How does an antibody grip a surface made largely of charges that water already solvates well? This site on a ricin B lectin domain-containing protein is rich in aspartate and glutamate, with a few basic residues among them and little hydrophobic surface. Each polar group that a binder covers needs a partner to make up for the water it loses.

Target: MPALDTGRYIITNVKYGNLAVLPDANDESDIIAGVEENNPGEKWNVTLLNNRKFTIKNHGFDHFAGCETRPEKGDTVFGRERNKQWVIRETRIKGRYTISPTDGDVFWGLPDGESETPITLASTPNDSKNQWTFTETSA

Starting antibody Fv: VH: QITLKESGPTLVKPTQTLTLTCTFSGFPARHYALRMSWIRQPPGKALEWLASIQRHDIKRYNPSLKSRLTVTKDTSKNQVVLTMTNMDPVDTATYYCARRGGGGFLYWGQGTLVTVSS VL: DIQMTQSPSSLSTSVGDRVTITCRASQDIEDDLAWYQQKPGKAPKLLIYDASSLKSGVASRFSGSGSGTDFTFTISSLQPEDVATYFCQQRYDKVYTFGQGTKLEIK

Computed backbone of the complex, before any changes:
């Protein structure tokens, strides 16, 4: 069970400290690693659904985080108009979470700490580069 | 405005290697939503997806043709390049480049007919 | 590969008529289906994505429905400019495949 309440969050990579950022409102733009700079795409409305899955909708650009169907390792995560449900699960370390599609054993991750690196799906949920913290924003 | 244009030879002989270039404008090669594909259509037949390339050089190929295909991009020239080896008369088709968006292939070039004959 | 089978292969009807074209997938593809219009000598134009979502700027007489394996494309009232070949494309599999097309003509 659980985790997160419905809320607005900044989503930060555990290993590298980069934020998950949607850089613009173009359909299928990559979600990338960013630094905190008051970018409109830094904040995410995370909604817990009745089936215990989540939607993750960019606050600034009003697109949902999504991925390809039948997701596999190496696929990117991107913004789109159609919603996508995600499994957000706390690891054994309190406050650290994995984010995975409902239909694949793969997880949001970063291969390095560089700015603008796209978030891609990875197969190793125990690696801190594939784990995230969710920091609720005050209104 | 976004435009895509295919260029390359219109006639190749069997066994030769085809190289096609897609030159695009209205968006840069480093655009966060860059997802470019090559798709062909033999005369009177269905479209067939060949290959795709993304902004950060992630590539995908049609498995039935993978051993013959290479897709690359040149970000300084806003170009995507398809190479297809060992051409055969059955490969005669109009070759399109297309950019993905909006739940499908949203932007297309005009296409270039490539005829493979001896 | 996921095979997409369209019917009919051609259709001739009158301006103002309702046109229905079907597309069947060889396996369940949820709603990951697009419909395109292609006029002679031109590149395809995306009309409908996700089975039923009308692309911005596309006339409201076009619609799509279905999920799973059976999909329907409809033109509610055929116009002269709608003469074209129409085809579906699945996006469920990473090996994208297209239907063979339906050639639409006006009597």
């Amino acid at each position: 069970m659980p985790a997160l309440d419905t809320g607005r969050y900044i989503i930060t990579n555990v290993k590298y400290g980069n934020l998950a950022v949607l850089p613009d409102a173009n359909d299928e733009s990559d979600i990338i690693a960013g630094v905190e700079e008051n970018n409109p795409g830094e904040k995410w409305n995370v909604t817990l659904l009745n089936n215990r899955k989540f939607t993750i909708k960019n606050h600034g650009f009003d697109h949902f985080a999504g991925c390809e169907t039948r997701p596999e390792k190496g696929d990117t995560v991107f913004g789109r108009e159609r919603n996508k449900q995600w499994v957000i699960r706390e690891t054994r370390i309190k406050g650290r979470y994995t984010i995975s599609p409902t239909d694949g054993d793969v997880f949001w991750g970063l291969p390095d700490g560089e700015s603008e690196t796209p978030i891609t799906l990875a197969s190793t949920p125990n690696d801190s580069k594939n784990q995230w913290t969710f920091t609720e924003t005050s209104a | 405005q976004i435009t895509l244009k295919e260029s390359g030879p219109t006639l190749v002989k069997p066994t030769q290697t085809l190289t096609l270039t897609c030159t695009f404008s209205g968006f840069p090669a480093r655009h966060y939503a860059l997802r470019m594909s090559w798709i062909r259509q033999p005369p009177g037949k269905a479209l067939e997806w060949l290959a795709s390339i993304q902004r950060h050089d992630i590539k995908r190929y049609n498995p039935s043709l993978k051993s013959r295909l290479t897709v690359t991009k040149d970000t300084s020239k806003n170009q995507v390049v398809l190479t297809m080896t060992n051409m055969d008369p059955v490969d005669t088709a109009t070759y399109y480049c297309a950019r993905r968006g909006g739940g499908g292939f949203l932007y297309w070039g005009q296409g270039t007919l490539v005829t493979v004959s001896s | 590969d996921i095979q997409m089978t369209q019917s009919p292969s051609s259709l001739s009807t009158s301006v103002g008529d309702r046109v229905t074209i079907t597309c069947r997938a060889s396996q369940d593809i949820e709603d990951d289906l697009a419909w395109y219009q292609q006029k002679p000598g031109k590149a395809p134009k995306l009309l409908i994505y996700d089975a039923s979502s009308l692309k911005s700027g596309v006339a409201s007489r076009f619609s799509g429905s279905g999920s799973g394996t059976d999909f329907t494309f409809t033109i509610s009232s055929l116009q002269p400019e709608d003469v074209a070949t129409y085809f579906c494309q699945q996006r469920y599999d990473k090996v994208y495949t297209f239907g063979q097309g339906t050639k639409l003509e006006i009597k």

Every structure and outcome here is computed rather than measured. H: and L: mark the binder's heavy and light chains, target residues have no prefix, and numbering is sequential along each chain.

Is the H:P28S+L:V95P mutant worth pursuing for binding?

Prediction: Yes, it is expected to bind far better than the start, and both replacements carry forward. Neither position, in CDR-H1 and CDR-L3 respectively, steadily touches the target before or after. Elsewhere, H:R60 takes over a salt bridge to E72 from L:K94. Removing one proline and adding another may alter loop shape, but the contacts do not explain so large a gain.

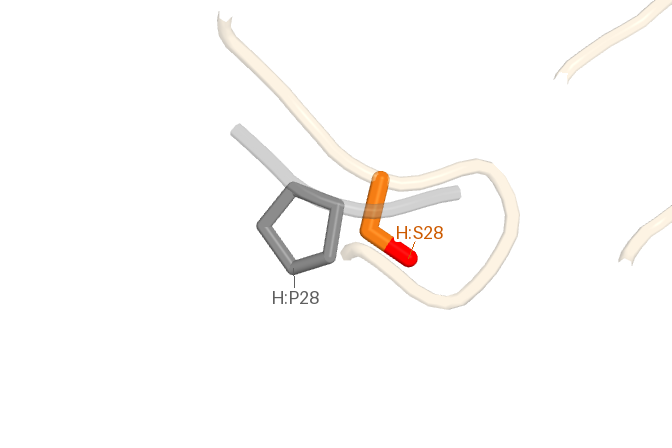
H:P28S has no target residue near enough to draw; close-ups show old side chains in gray, new ones in orange and target residues in blue. Here and below, any dashes link polar atoms that lie close in one sampled model; some don't hold up in repeat predictions, and the text doesn't count them.

Is H:R60K+H:R100Y+L:Y92Q expected to increase affinity?

Prediction: No, a large decrease is expected. Beforehand, H:R60 pairs with E72 and D75, H:R100 pairs with E28 and E68, and L:Y92 rests against R70. The mutant cannot be placed reliably on the target. Poorer pairing with those acids is a plausible cause, though no replacement is isolated.

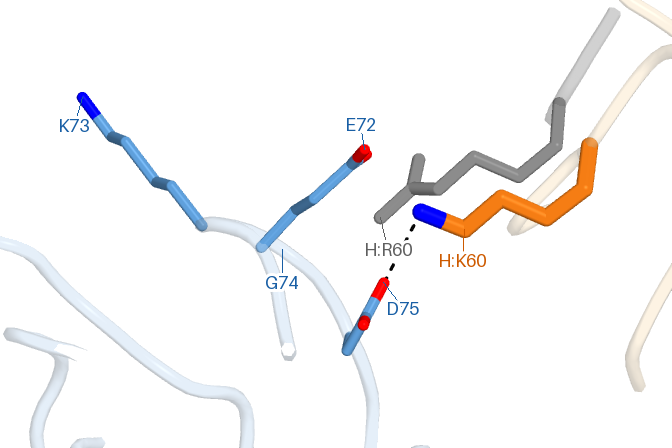
H:R60K is shown with target E72, K73 and D75.

Following H:A33I+H:R35N, how does the binder compare with the best design so far?

Prediction: Its modelled binding is far worse. In CDR-H1, H:A33 only grazes the target, while H:R35 forms a salt bridge with D30 and hydrogen bonds to T76 and the E28 backbone. The new arrangement is uncertain, but asparagine lacks arginine's reach and charge, and isoleucine may crowd the interface.

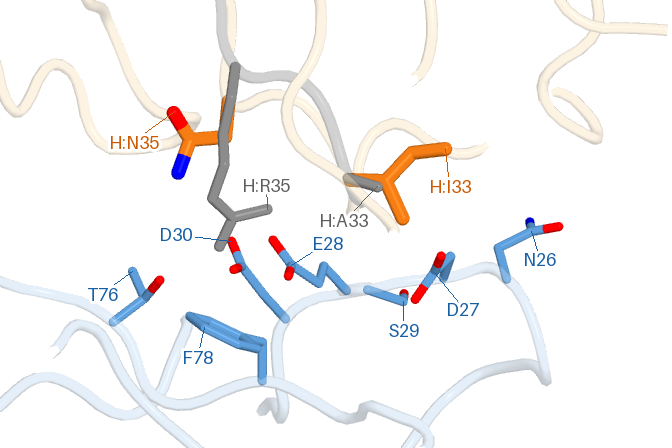
H:A33I+H:R35N appears beside target E28, S29, D30 and T76.

Is H:Y32R+L:Y92F worth pursuing?

Prediction: No, it is expected to bind far worse. H:Y32 lies against P23, S29, I32 and E116 and hydrogen bonds to E116. No dependable structure emerges for the mutant. Phenylalanine preserves the L:Y92 ring, so suspicion falls on the heavy-chain arginine, which may fill a ring's place poorly despite the nearby acids.

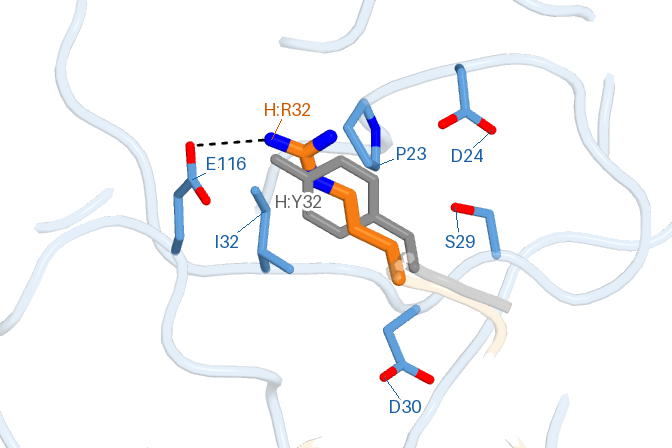
H:Y32R is drawn among target P23, S29, I32 and E116.

Should L:D93T raise affinity?

Prediction: No, essentially no change is expected, and aspartate stays. L:D93 in CDR-L3 forms a salt bridge with R70, which threonine hardly reaches. Perhaps that bridge earns little more than it costs in lost water, or new packing between L:D50 and R82 compensates.

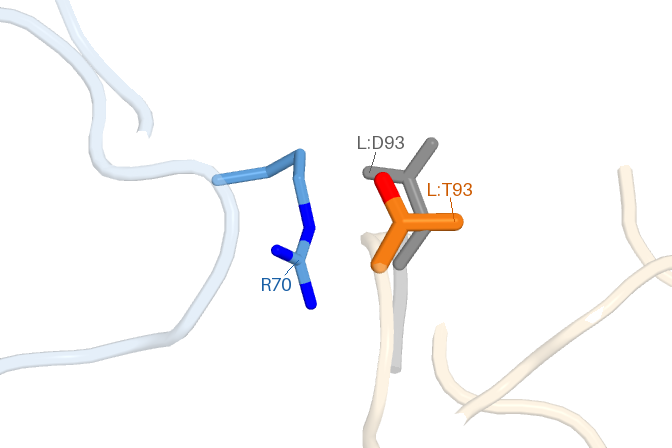
L:D93T is shown with target R70.

After L:K94R, how does binding compare with the best design so far?

Prediction: Computed binding is better, and the replacement is kept. The CDR-L3 lysine merely brushes E72, whereas arginine lies against it, pairs with D75 and hydrogen bonds to the R70 backbone. The charge is unchanged, so the gain probably reflects the reach and hydrogen-bonding geometry of the guanidinium group.

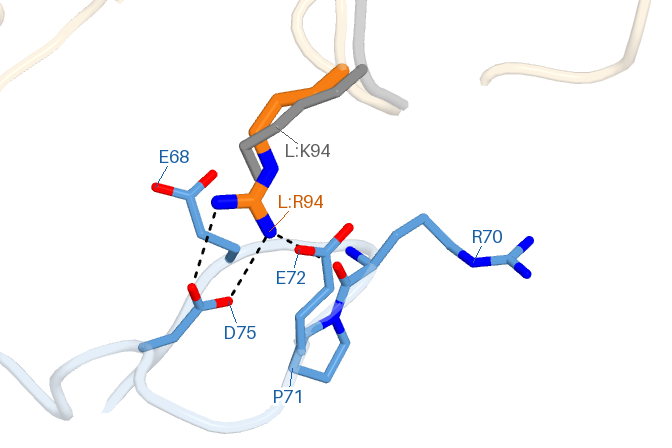
L:K94R appears with target R70, E72 and D75.

Is the L:S52T mutant worth pursuing?

Prediction: Not for binding, which is predicted to stay about the same, so serine remains. Neither residue at this CDR-L2 position makes lasting contact with the target, and the added methyl group apparently matters little.

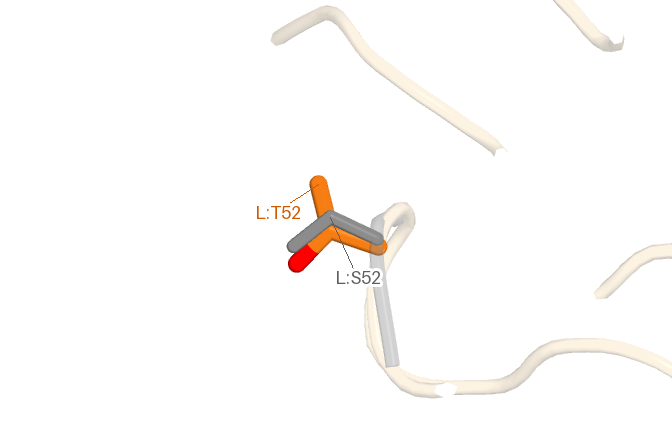
L:S52T is shown with no target residue in drawing range.

Is H:H31D+L:R91D+L:Y96P expected to strengthen binding?

Prediction: No, a large loss is expected. The hydrogen bonds from H:H31 to N26 and from L:Y96 to E68 disappear. L:R91 gives up its salt bridge with E28, and the incoming aspartate sits at the edge of E68, which also loses its pairing with H:R100. An added negative charge among these acids may be unfavorable.

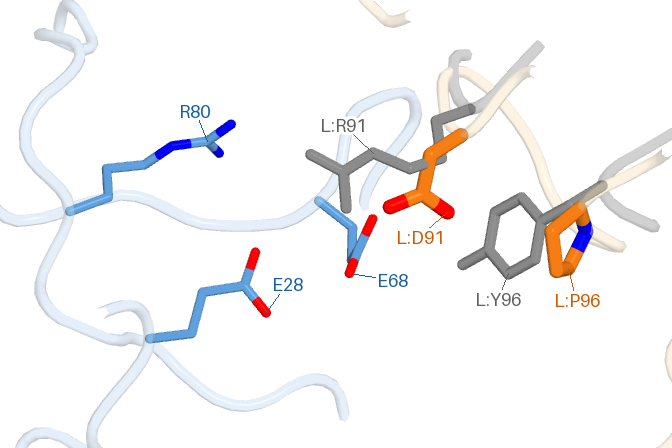
L:R91D+L:Y96P is drawn with target E28, E68 and R80.

Following L:D31N+L:R94Y, how does the binder compare with the best design so far?

Prediction: It binds far worse in the model. The salt bridge from L:D31 to R82 becomes a hydrogen bond. Tyrosine at L:94 loses arginine's hold on R70, E72 and D75 and only skims E68. Both replacements remove a complementary charge, and either could account for the decline.

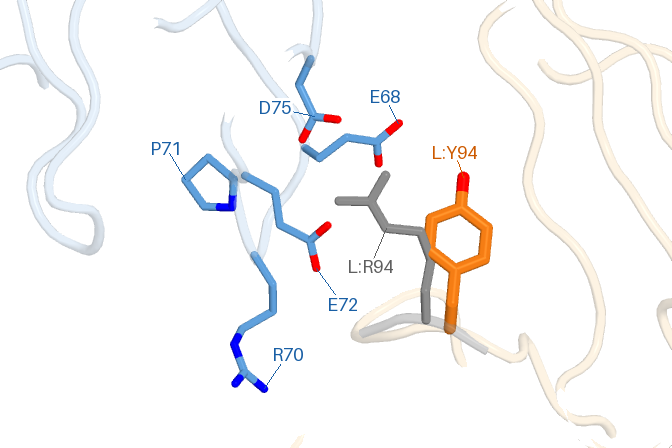
L:R94Y appears among target E68, R70, E72 and D75.

Does H:R55P+H:L106D merit pursuit for binding?

Prediction: No, computed binding is far worse. Proline in CDR-H2 touches D30 and P118 but gives up the H:R55 salt bridge to E116, and H:H31 lets go of N26. H:106 has no stable target contact either way, so any effect of aspartate there is probably indirect.

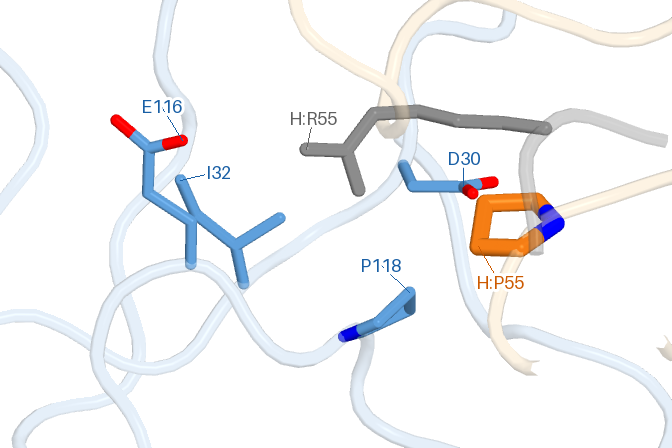
H:R55P is shown with target D30, E116 and P118.

Should H:R55P+H:H56Y increase affinity?

Prediction: No, a steep decrease is expected. This mutant replaces both the arginine paired with E116 and the histidine resting on P118, and its position on the target is unresolved. Both mutants containing H:R55P fare badly, which suggests a cost from the lost charge or the constrained backbone, although proline is never tested alone.

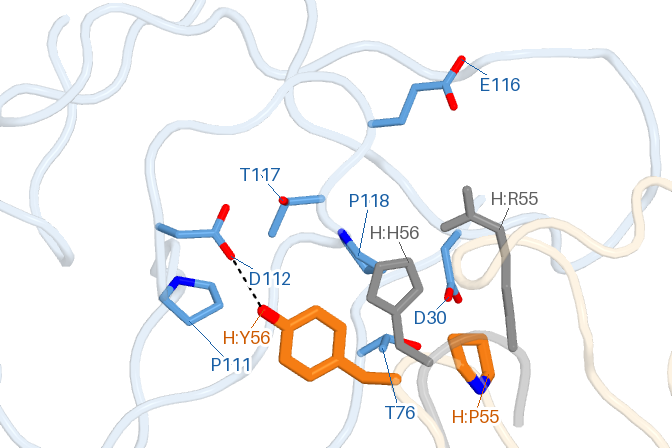
H:R55P+H:H56Y is drawn near target D30, E116 and P118.

With H:Y32H+H:G102D+L:Y92H, how does binding compare with the best design so far?

Prediction: Modelled binding is comparable, and none of these replacements is kept. Histidine at H:32 retains packing with P23 and S29 and the backbone hydrogen bond to D30, but loses I32 and E116. H:D102 preserves the backbone bond to D27 despite their like charges, and L:H92 bonds to T69 through its backbone. Main-chain bonds and retained rings may explain the tolerance, though opposing effects could also cancel.

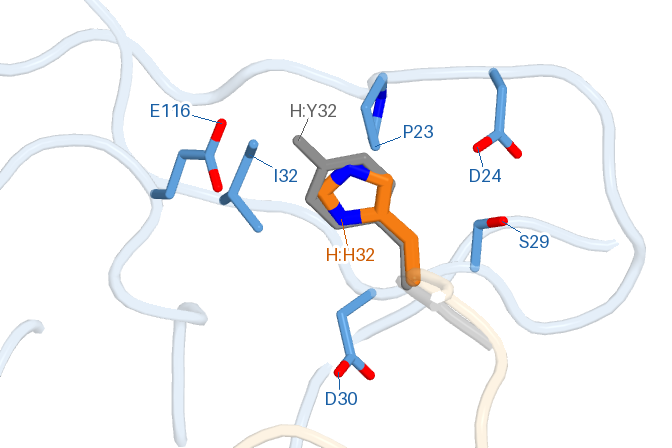
H:Y32H appears with target P23, S29, D30 and E116.

Is the H:H31D+L:D32Y+L:Y96P mutant worth pursuing?

Prediction: Yes, it is expected to bind better, and all three replacements carry forward. In CDR-L1, L:D32 hydrogen bonds to T69 and forms a salt bridge with R82. Tyrosine instead packs against both and hydrogen bonds to R82, as suits a flat ring bearing a hydroxyl. The other replacements again give up bonds to N26 and E68. Since that same pair fares far worse alongside L:R91D, the likely reading is that tyrosine helps and the L:91 charge reversal hurts, though neither is tested alone.

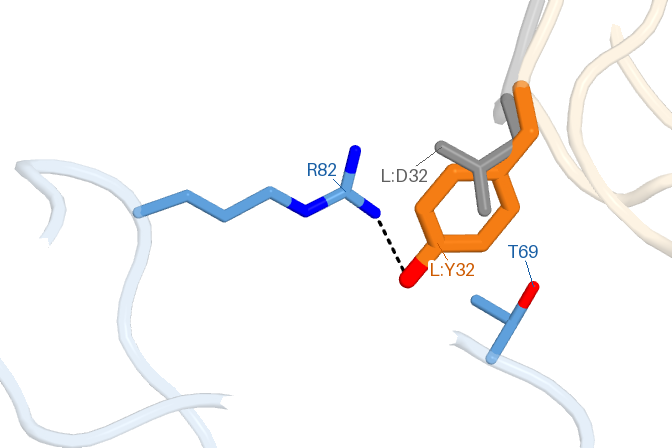
L:D32Y is shown with target T69 and R82.

Is L:R94H expected to raise affinity?

Prediction: No, a decrease is expected, so arginine stays. L:R94 pairs with E72 and D75 and bonds to the R70 backbone. Histidine, shorter and mostly neutral, sustains none of these contacts, which probably explains the loss.

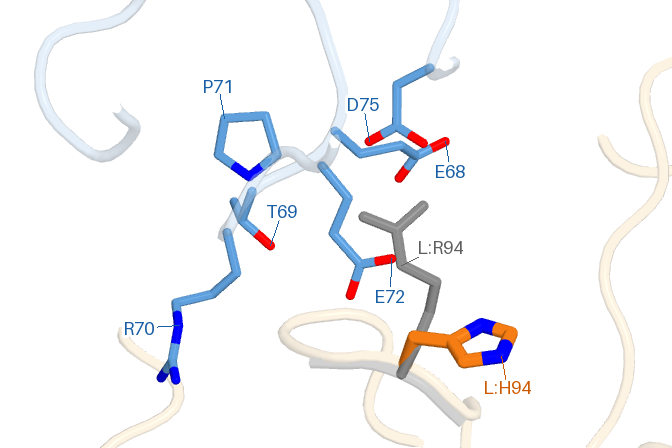
L:R94H is drawn beside target R70, E72 and D75.

The best design overall carries H:P28S+H:H31D+L:D32Y+L:K94R+L:V95P+L:Y96P. It is predicted to bind far better than the start, with a confidently modelled interface.

Final design: VH: QITLKESGPTLVKPTQTLTLTCTFSGFSARDYALRMSWIRQPPGKALEWLASIQRHDIKRYNPSLKSRLTVTKDTSKNQVVLTMTNMDPVDTATYYCARRGGGGFLYWGQGTLVTVSS VL: DIQMTQSPSSLSTSVGDRVTITCRASQDIEDYLAWYQQKPGKAPKLLIYDASSLKSGVASRFSGSGSGTDFTFTISSLQPEDVATYFCQQRYDRPPTFGQGTKLEIK

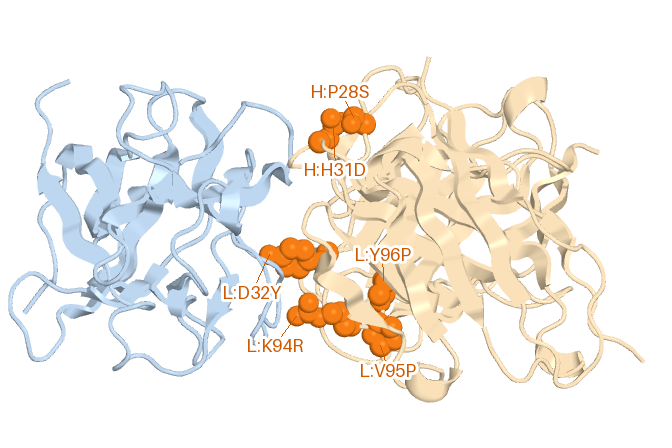
The whole final complex shows the target in pale blue, the binder in pale orange and the side chains that differ from the start as orange spheres.

What, then, does this target want? The predictions favor arginines facing its acids: H:R35 at D30, H:R55 at E116, H:R60 at D75, H:R100 at E28 and E68, and L:R94 at E72 and D75. The evidence is cleanest at L:94, where arginine outperforms lysine and histidine as a single change. They also favor rings at H:32, against P23 and S29, and at L:32, against T69 and R82, with L:D31 and L:D50 balancing the charge of R82. Serine at H:28 and proline at L:95 are favored as a pair, without steady contacts of their own.

Threonine is tolerated at L:52 and L:93. On the less certain evidence of combined replacements, the predictions argue against removing the interface arginines, placing an acid at L:91, putting proline at H:55, or exchanging the H:32 ring for arginine.